# Side-chain choices in a nanobody against an Alistipes protein

The target was a putative quorum-sensing-regulated virulence factor from Alistipes, possibly just one domain of it.

Target sequence: MRLTKTSIMPYGKYQGKPMSSVPADYLLWLRENKKCSPLVANYIDDNLSDLKKDAEQADRMRDNRRIMRSMYK

Starting nanobody (VHH), numbered sequentially like the target: QVQLVESGGGLVQAGGSLRLSCAASGFTSRINFMAWYRQAPGKEREWVAAINSRTGLTRYADSVKGRFTISRDNAKNTVYLQMNSLKPEDTAVYYCNVQIIISELIALTYWGQGTQVTVSA

Predicted starting complex, target first:
Amino acid sequence: MRLTKTSIMPYGKYQGKPMSSVPADYLLWLRENKKCSPLVANYIDDNLSDLKKDAEQADRMRDNRRIMRSMYK
Amino acid sequence: QVQLVESGGGLVQAGGSLRLSCAASGFTSRINFMAWYRQAPGKEREWVAAINSRTGLTRYADSVKGRFTISRDNAKNTVYLQMNSLKPEDTAVYYCNVQIIISELIALTYWGQGTQVTVSA
């Protein structure tokens, strides 16, 4: 049986959280660096386009916050 | 054979407390995670809390952090959810969930029948 978005992340920094709540950039990093089991890798591959979209949006928001914080007062 | 039986649900006023129990029986493999999910009318089932059955590591949804506590009986496959400071938005059917990783490719998941929690204003 494959992991779904409601399944529990089985290991690592985000173990115990639902797969849908694991940060997309973290999952993509695991896949790109071969740091995940086939079980987790299959989930990432099944959701790849959504994960890439979510990771790109997260990057934009992180950059916006960094720019805002660099403004003093 | 394999059974998950929830209990402890009911009607409570906002600000009140309830304790849910889930008894797991008939499992022949070591359980990896036990968790609680909930489903409110018209909404998708959402994760609430989980416990790693081996290490005791706990995780909570942001909406329940500080109000709910997941725990496990060390001697048996029973998980609890202590729910304090209940709000009307906590109203849902609460489901027990068990996840077992039996190989690098296969996870098994099991659900209970659910127990209703209703929080009145």

All structures and binding effects here are computed predictions that only experiments could confirm.

## The target's N-terminus and G16

The first mutant carried T109V in the binder's CDR3, where threonine rested against the target's M1. It was less likely to bind than the starting design, by the model, so the start remained the running best. The mutant could not be placed reliably on the target. Valine has nearly the shape of threonine but lacks its hydroxyl, which suggests that a polar group was useful here.

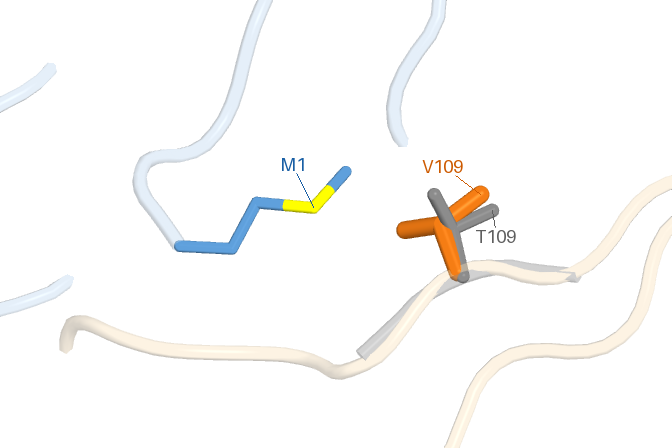
T109V near the target's M1, with the mutant laid onto the earlier pose, the old side chain in gray, the new one in orange and the target in blue. Here and below, any dashes link polar atoms that lie close in one sampled model; the text follows the consensus of the predictions, so the two can differ.

A50D changed a CDR2 alanine that lay against the target's G16. The edit was predicted to diminish binding and was dropped. No dependable binding geometry emerged. Glycine lets a partner come very close to the backbone, and a larger, charged aspartate probably could neither fit that space nor keep its surrounding water.

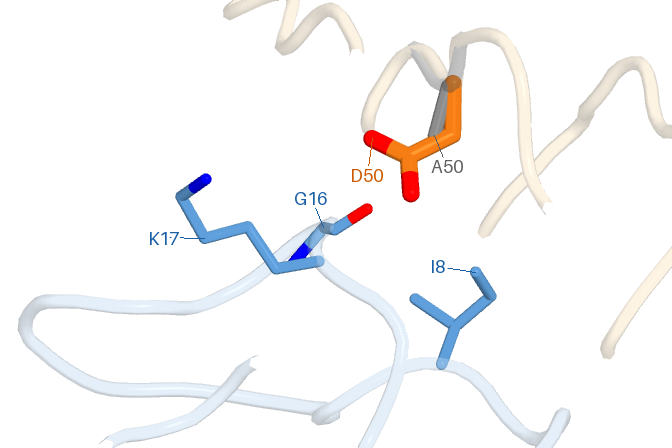
A50D laid onto the earlier pose, with the target's I8, G16 and K17.

## Along CDR3

The binder's L105 touched P38, in a helix of the target. With L105Y, the design was more likely to bind, by the model, and became the running best. Tyrosine kept the same partner. Its broad side chain may have covered the proline ring more fully, though the contacts alone did not explain the gain.

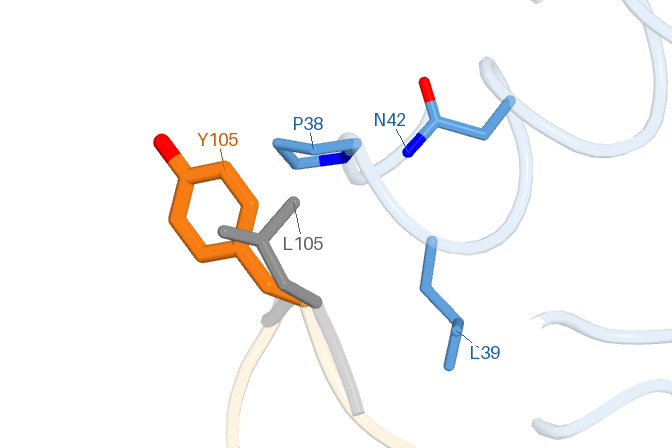
L105Y with the target's P38, L39 and N42.

L108V shortened a binder leucine that only grazed the target's M1. Predicted binding stayed about the same, and the edit was not kept. Valine grazed M1 too, so there was apparently little contact to lose.

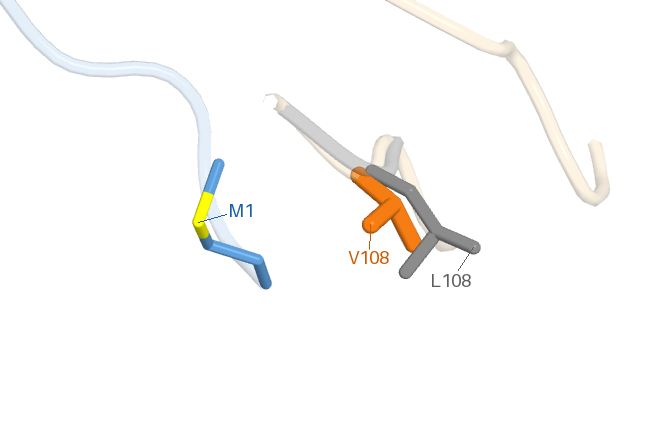
L108V beside the target's M1.

L108I replaced the same leucine, at the fringe of the target's M1, with its isomer. This mutant was about as likely to bind as the running best, by the model, and leucine stayed. The contact remained faint, suggesting that the branching of the side chain mattered little.

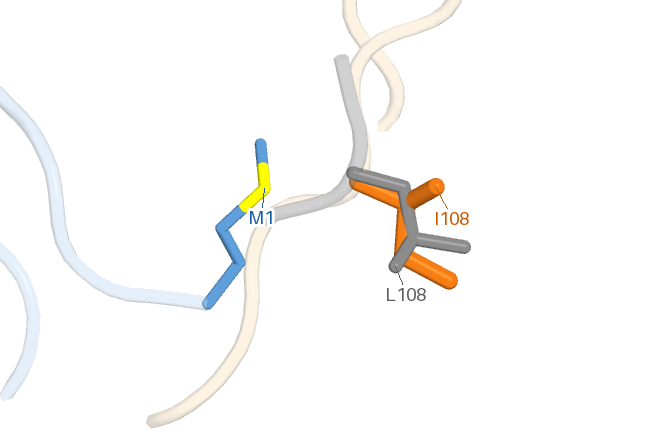
L108I beside the target's M1.

The binder's Q99 lay against the target's I8 and hydrogen-bonded to its backbone. Q99V was predicted to diminish binding sharply and was discarded. The model found no trustworthy arrangement for the complex. Valine might seem a natural neighbour for isoleucine, but it is shorter than glutamine and has no amide. Losing the hydrogen bond to the target's backbone was a likely cause.

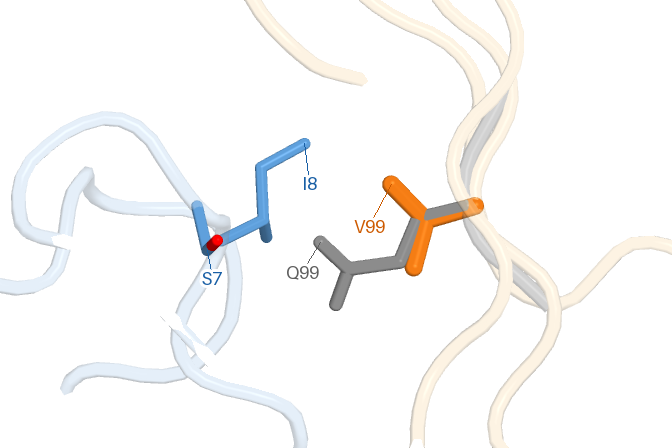
Q99V laid onto the earlier pose, with the target's S7 and I8.

L108Y put an aromatic ring in place of the binder leucine that brushed the target's M1. The prediction hardly moved, and the running best was unchanged. Tyrosine did make fuller contact with M1, but a chain terminus is often mobile and may offer little reward for being covered. Valine, isoleucine and tyrosine had all served about as well as leucine.

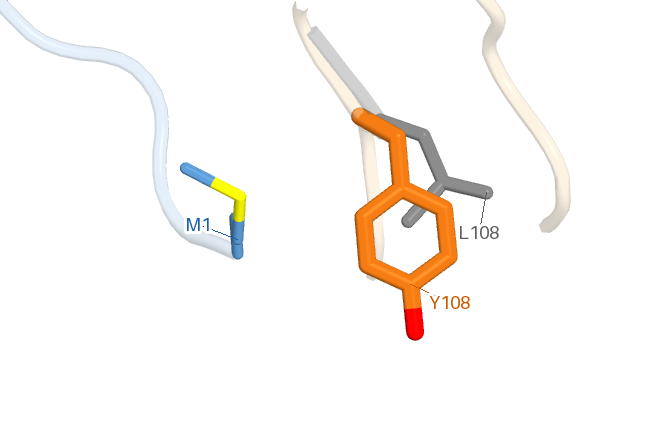
L108Y beside the target's M1.

## Around Q15 and S7

In CDR2, the binder's N52 formed a hydrogen bond with the target's Q15. The N52Y mutant was less likely to bind, by the model, and was set aside. Tyrosine leaned against Q15 without that bond, and the binder's A50 lost touch with the target's G16. The bulky ring may have held the target's loop away from the binder.

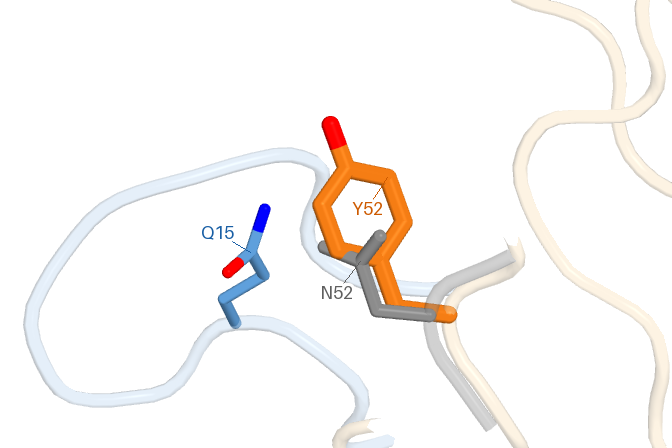
N52Y with the target's Q15.

F33W enlarged a CDR1 ring that sat among the target's I8, P10, Q15 and G16. This edit was predicted to boost binding, and it joined L105Y in the running best. Tryptophan stayed against I8, Q15 and G16 and added a hydrogen bond to the backbone of P10. Its indole has an NH donor that phenylalanine lacks, so it probably satisfied a backbone carbonyl while still filling the site.

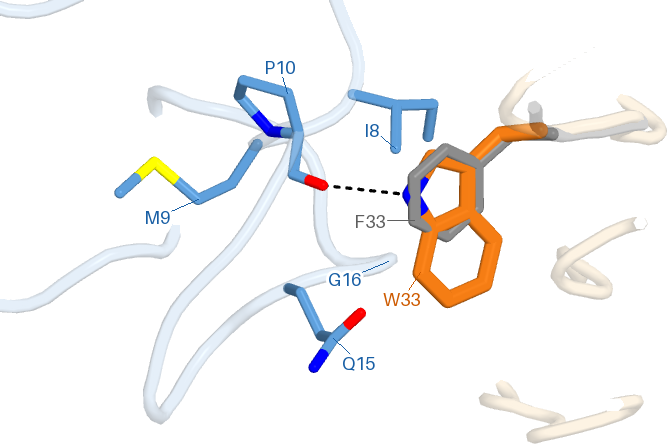
F33W among the target's I8, M9, P10, Q15 and G16.

T109E returned to the binder's T109, which in the running best no longer had a steady contact with the target. The model rated this mutant more likely to bind, and it became the running best, carrying L105Y, F33W and T109E. Glutamate lay against the target's S7 and hydrogen-bonded to it. Taken with the earlier valine result, this suggested that the position favored a polar side chain, especially one long enough to reach the serine.

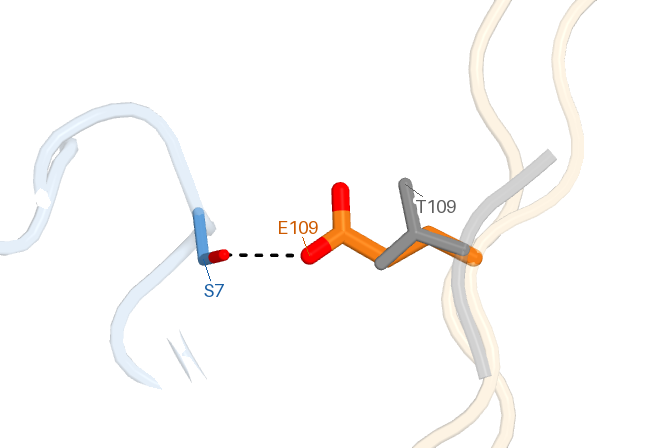
T109E with the target's S7.

## The rim of the interface

S29N altered a CDR1 serine with no lasting target contact. It was predicted to leave binding essentially unchanged and was not carried forward. Asparagine found no partner either, as might be expected away from the interface. A backbone hydrogen bond between the binder's A107 and the target's M1 disappeared, without an evident cost.

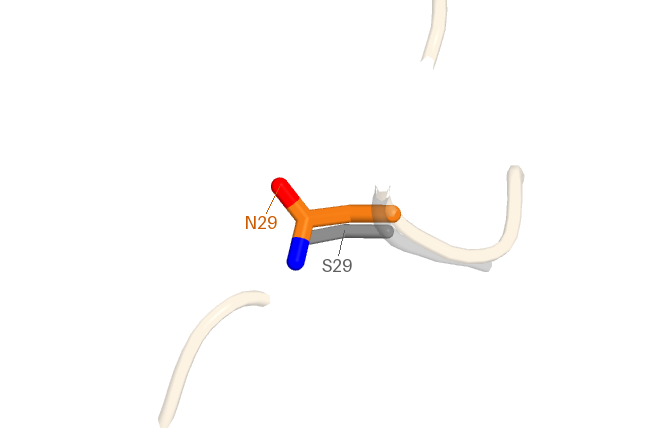
S29N, with no target residue close enough to be drawn.

The binder's L57, in CDR2, rested on the target's Q15. L57F made the design neither more nor less likely to bind, by the model, so leucine was retained. Phenylalanine rested on Q15 as well, and the binder's R59 came close to the target's K17, which is also positively charged. Either hydrophobic side chain seemed adequate, and any benefit of the ring may have been offset by that repulsion.

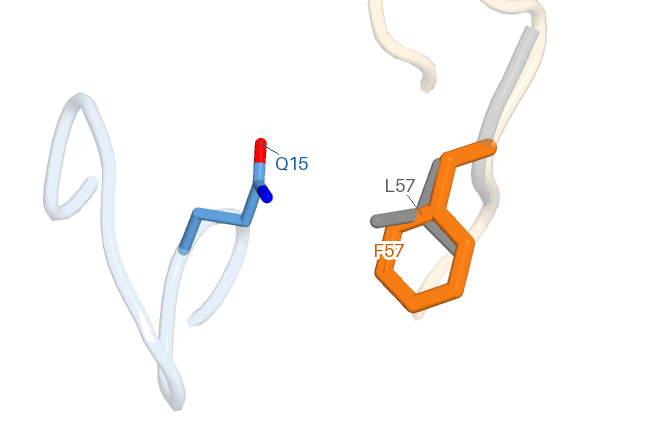
L57F with the target's Q15.

Y105K exchanged the binder tyrosine covering the target's P38 for lysine. Predicted binding was about level with the running best, which kept its tyrosine. Lysine also lay against P38, presumably through its hydrocarbon stem. The earlier gain over leucine therefore seemed not to require an aromatic ring. Tyrosine and lysine both offer a long nonpolar surface with a polar tip, which may suit a partly exposed site.

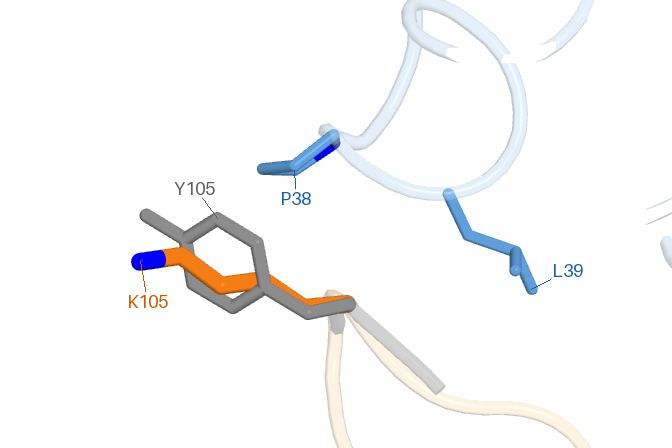
Y105K with the target's P38 and L39.

## Between M1 and L39

In CDR3, the binder's A107 touched the target's L39 and shared a backbone-to-backbone hydrogen bond with M1. A107D left the design far less likely to bind, by the model, and was rejected. Its position on the target became uncertain. A carboxylate pressed against leucine would give up water with little in return, and it could also have crowded the site.

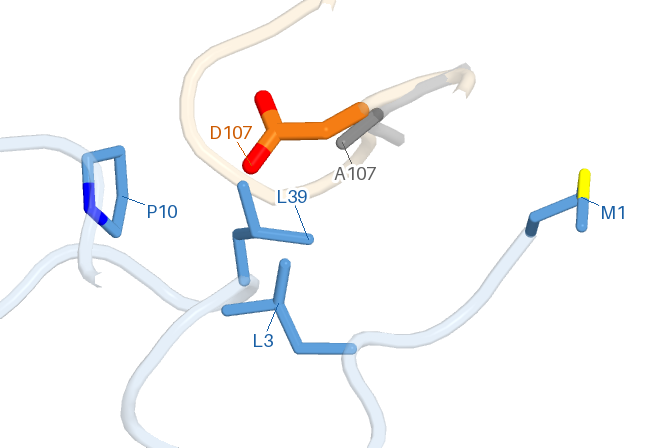
A107D laid onto the earlier pose, with the target's M1, L3, P10 and L39.

A107Y placed a large, uncharged ring at the same binder alanine, next to the target's L39 and backbone-bonded to M1. Binding was predicted to diminish, and alanine stayed. Tyrosine preserved the backbone bond, touched the target's M1, R2, L3 and L39, and hydrogen-bonded to S7. However, the binder's E109 no longer nestled against S7. Both replacements were consistent with a site that preferred a small side chain, and tyrosine showed that added contacts need not improve a prediction.

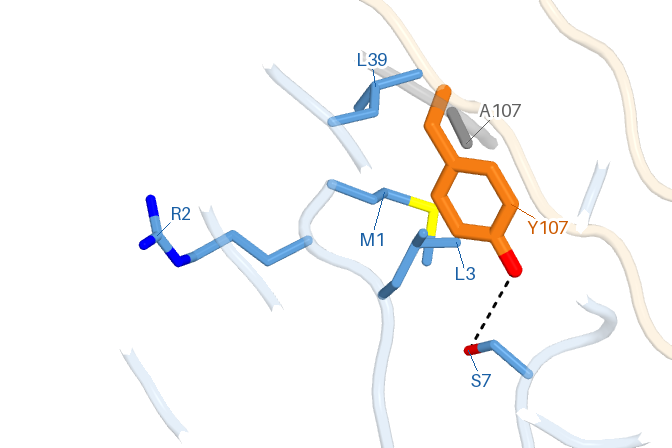
A107Y among the target's M1, R2, L3, S7 and L39.

## The target's loop from I8 to K17

The binder's R59, in CDR2, hydrogen-bonded to the backbone of the target's K13 and Q15 and lay along G16 and K17. For R59N, the model predicted a large drop in binding, so arginine was kept. Asparagine retained the Q15 bond and the contacts with G16 and K17, but lost the bond to K13. The binder's A35 also parted from the target's I8. Arginine's reach and multiple donors probably held the loop at two points, which the short amide could not do.

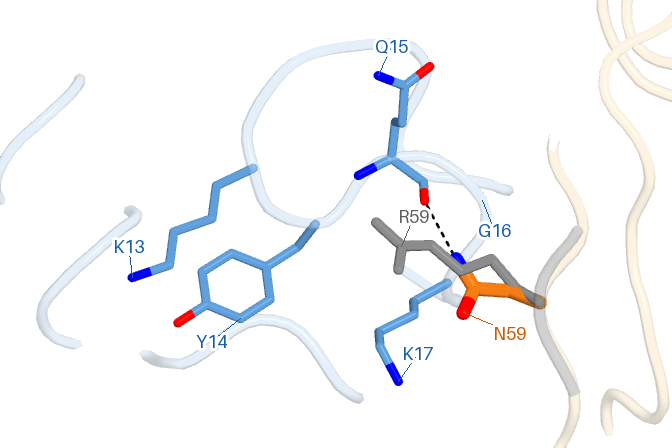
R59N with the target's K13, Y14, Q15, G16 and K17.

A35I enlarged a CDR1 alanine that touched the target's I8. The mutant was much less likely to bind, by the model, and went no further. It yielded no well-defined complex. Although two isoleucines are chemically compatible, the target's side chain probably needed the room that the binder's alanine left open.

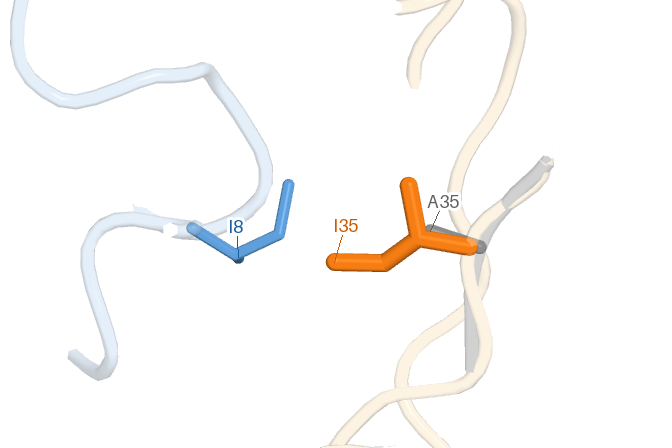
A35I laid onto the earlier pose, with the target's I8.

Also in CDR1, the binder's N32 hydrogen-bonded to the backbone of the target's P10. N32E was predicted to diminish binding and was not adopted. Glutamate made no steady contact, and the binder's A35 lost the target's I8, although the binder's Q99 gained side-chain contact with it. Proline's backbone offers a carbonyl acceptor but no NH. Asparagine can donate to that carbonyl and a charged glutamate cannot, which likely explained the decline.

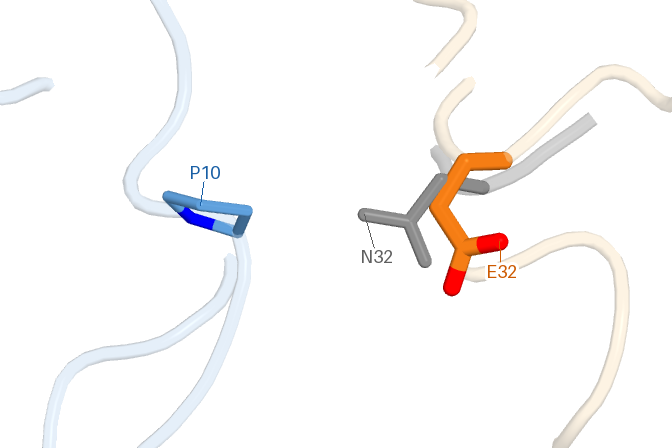
N32E with the target's P10.

## The edge of CDR3

I106L rearranged a binder side chain that only skimmed the target's M1 and L39. The model saw no appreciable change in the likelihood of binding, and the running best stood. Leucine settled more closely against M1. As at position 108, closer contact with that methionine seemed to be worth little.

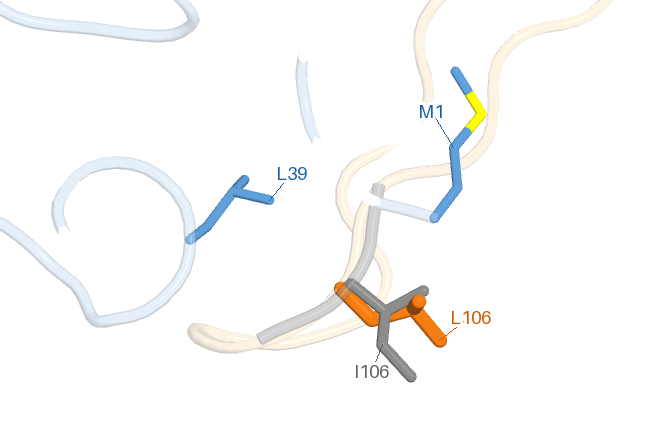
I106L with the target's M1 and L39.

## What this target wants

The best design overall carried F33W, L105Y and T109E. It was far more likely to bind than the start, by the model, although confidence in its predicted interface was only moderate.

Final sequence: QVQLVESGGGLVQAGGSLRLSCAASGFTSRINWMAWYRQAPGKEREWVAAINSRTGLTRYADSVKGRFTISRDNAKNTVYLQMNSLKPEDTAVYYCNVQIIISEYIALEYWGQGTQVTVSA

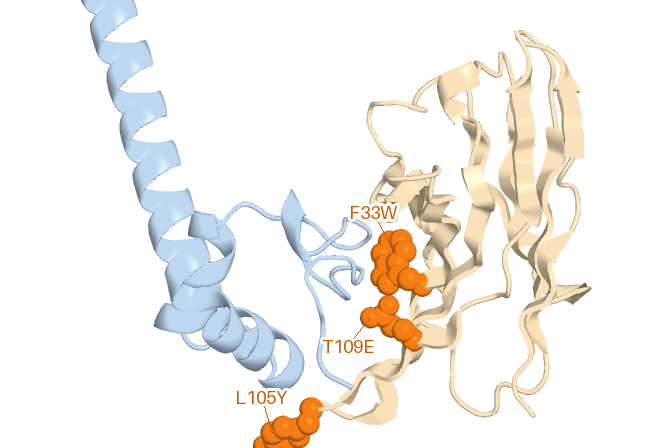
The whole final complex, with the target in pale blue, the binder in pale orange and the side chains that differ from the start as orange spheres.

Above all, the predictions favored hydrogen bonds to the backbone of the target's N-terminal loop region. The binder's Q99 bonded to I8, N32 and W33 to P10, and R59 to K13 and Q15. These positions called for donors with the right reach, joined at 33 to a large aromatic surface. The binder's framework residues Y37, at the target's T6, and W47, at K17 and P18, also contributed contacts. So did CDR3's I101, at P10, and E104, at P38 and L39, but none of these was varied.

The model preferred alanine at binder positions 35, 50 and 107, facing the target's I8, G16 and L39, and asparagine over tyrosine at 52. It favored a long side chain with a polar tip at 105, over the target's P38, and glutamate at 109, within reach of S7. Binder positions 29, 57, 106 and 108 tolerated the replacements tried.

The predictions argued against adding bulk or negative charge at the close-fitting alanines, and against giving up a donor to the target's backbone. Extra contact with the target's M1 brought no predicted reward.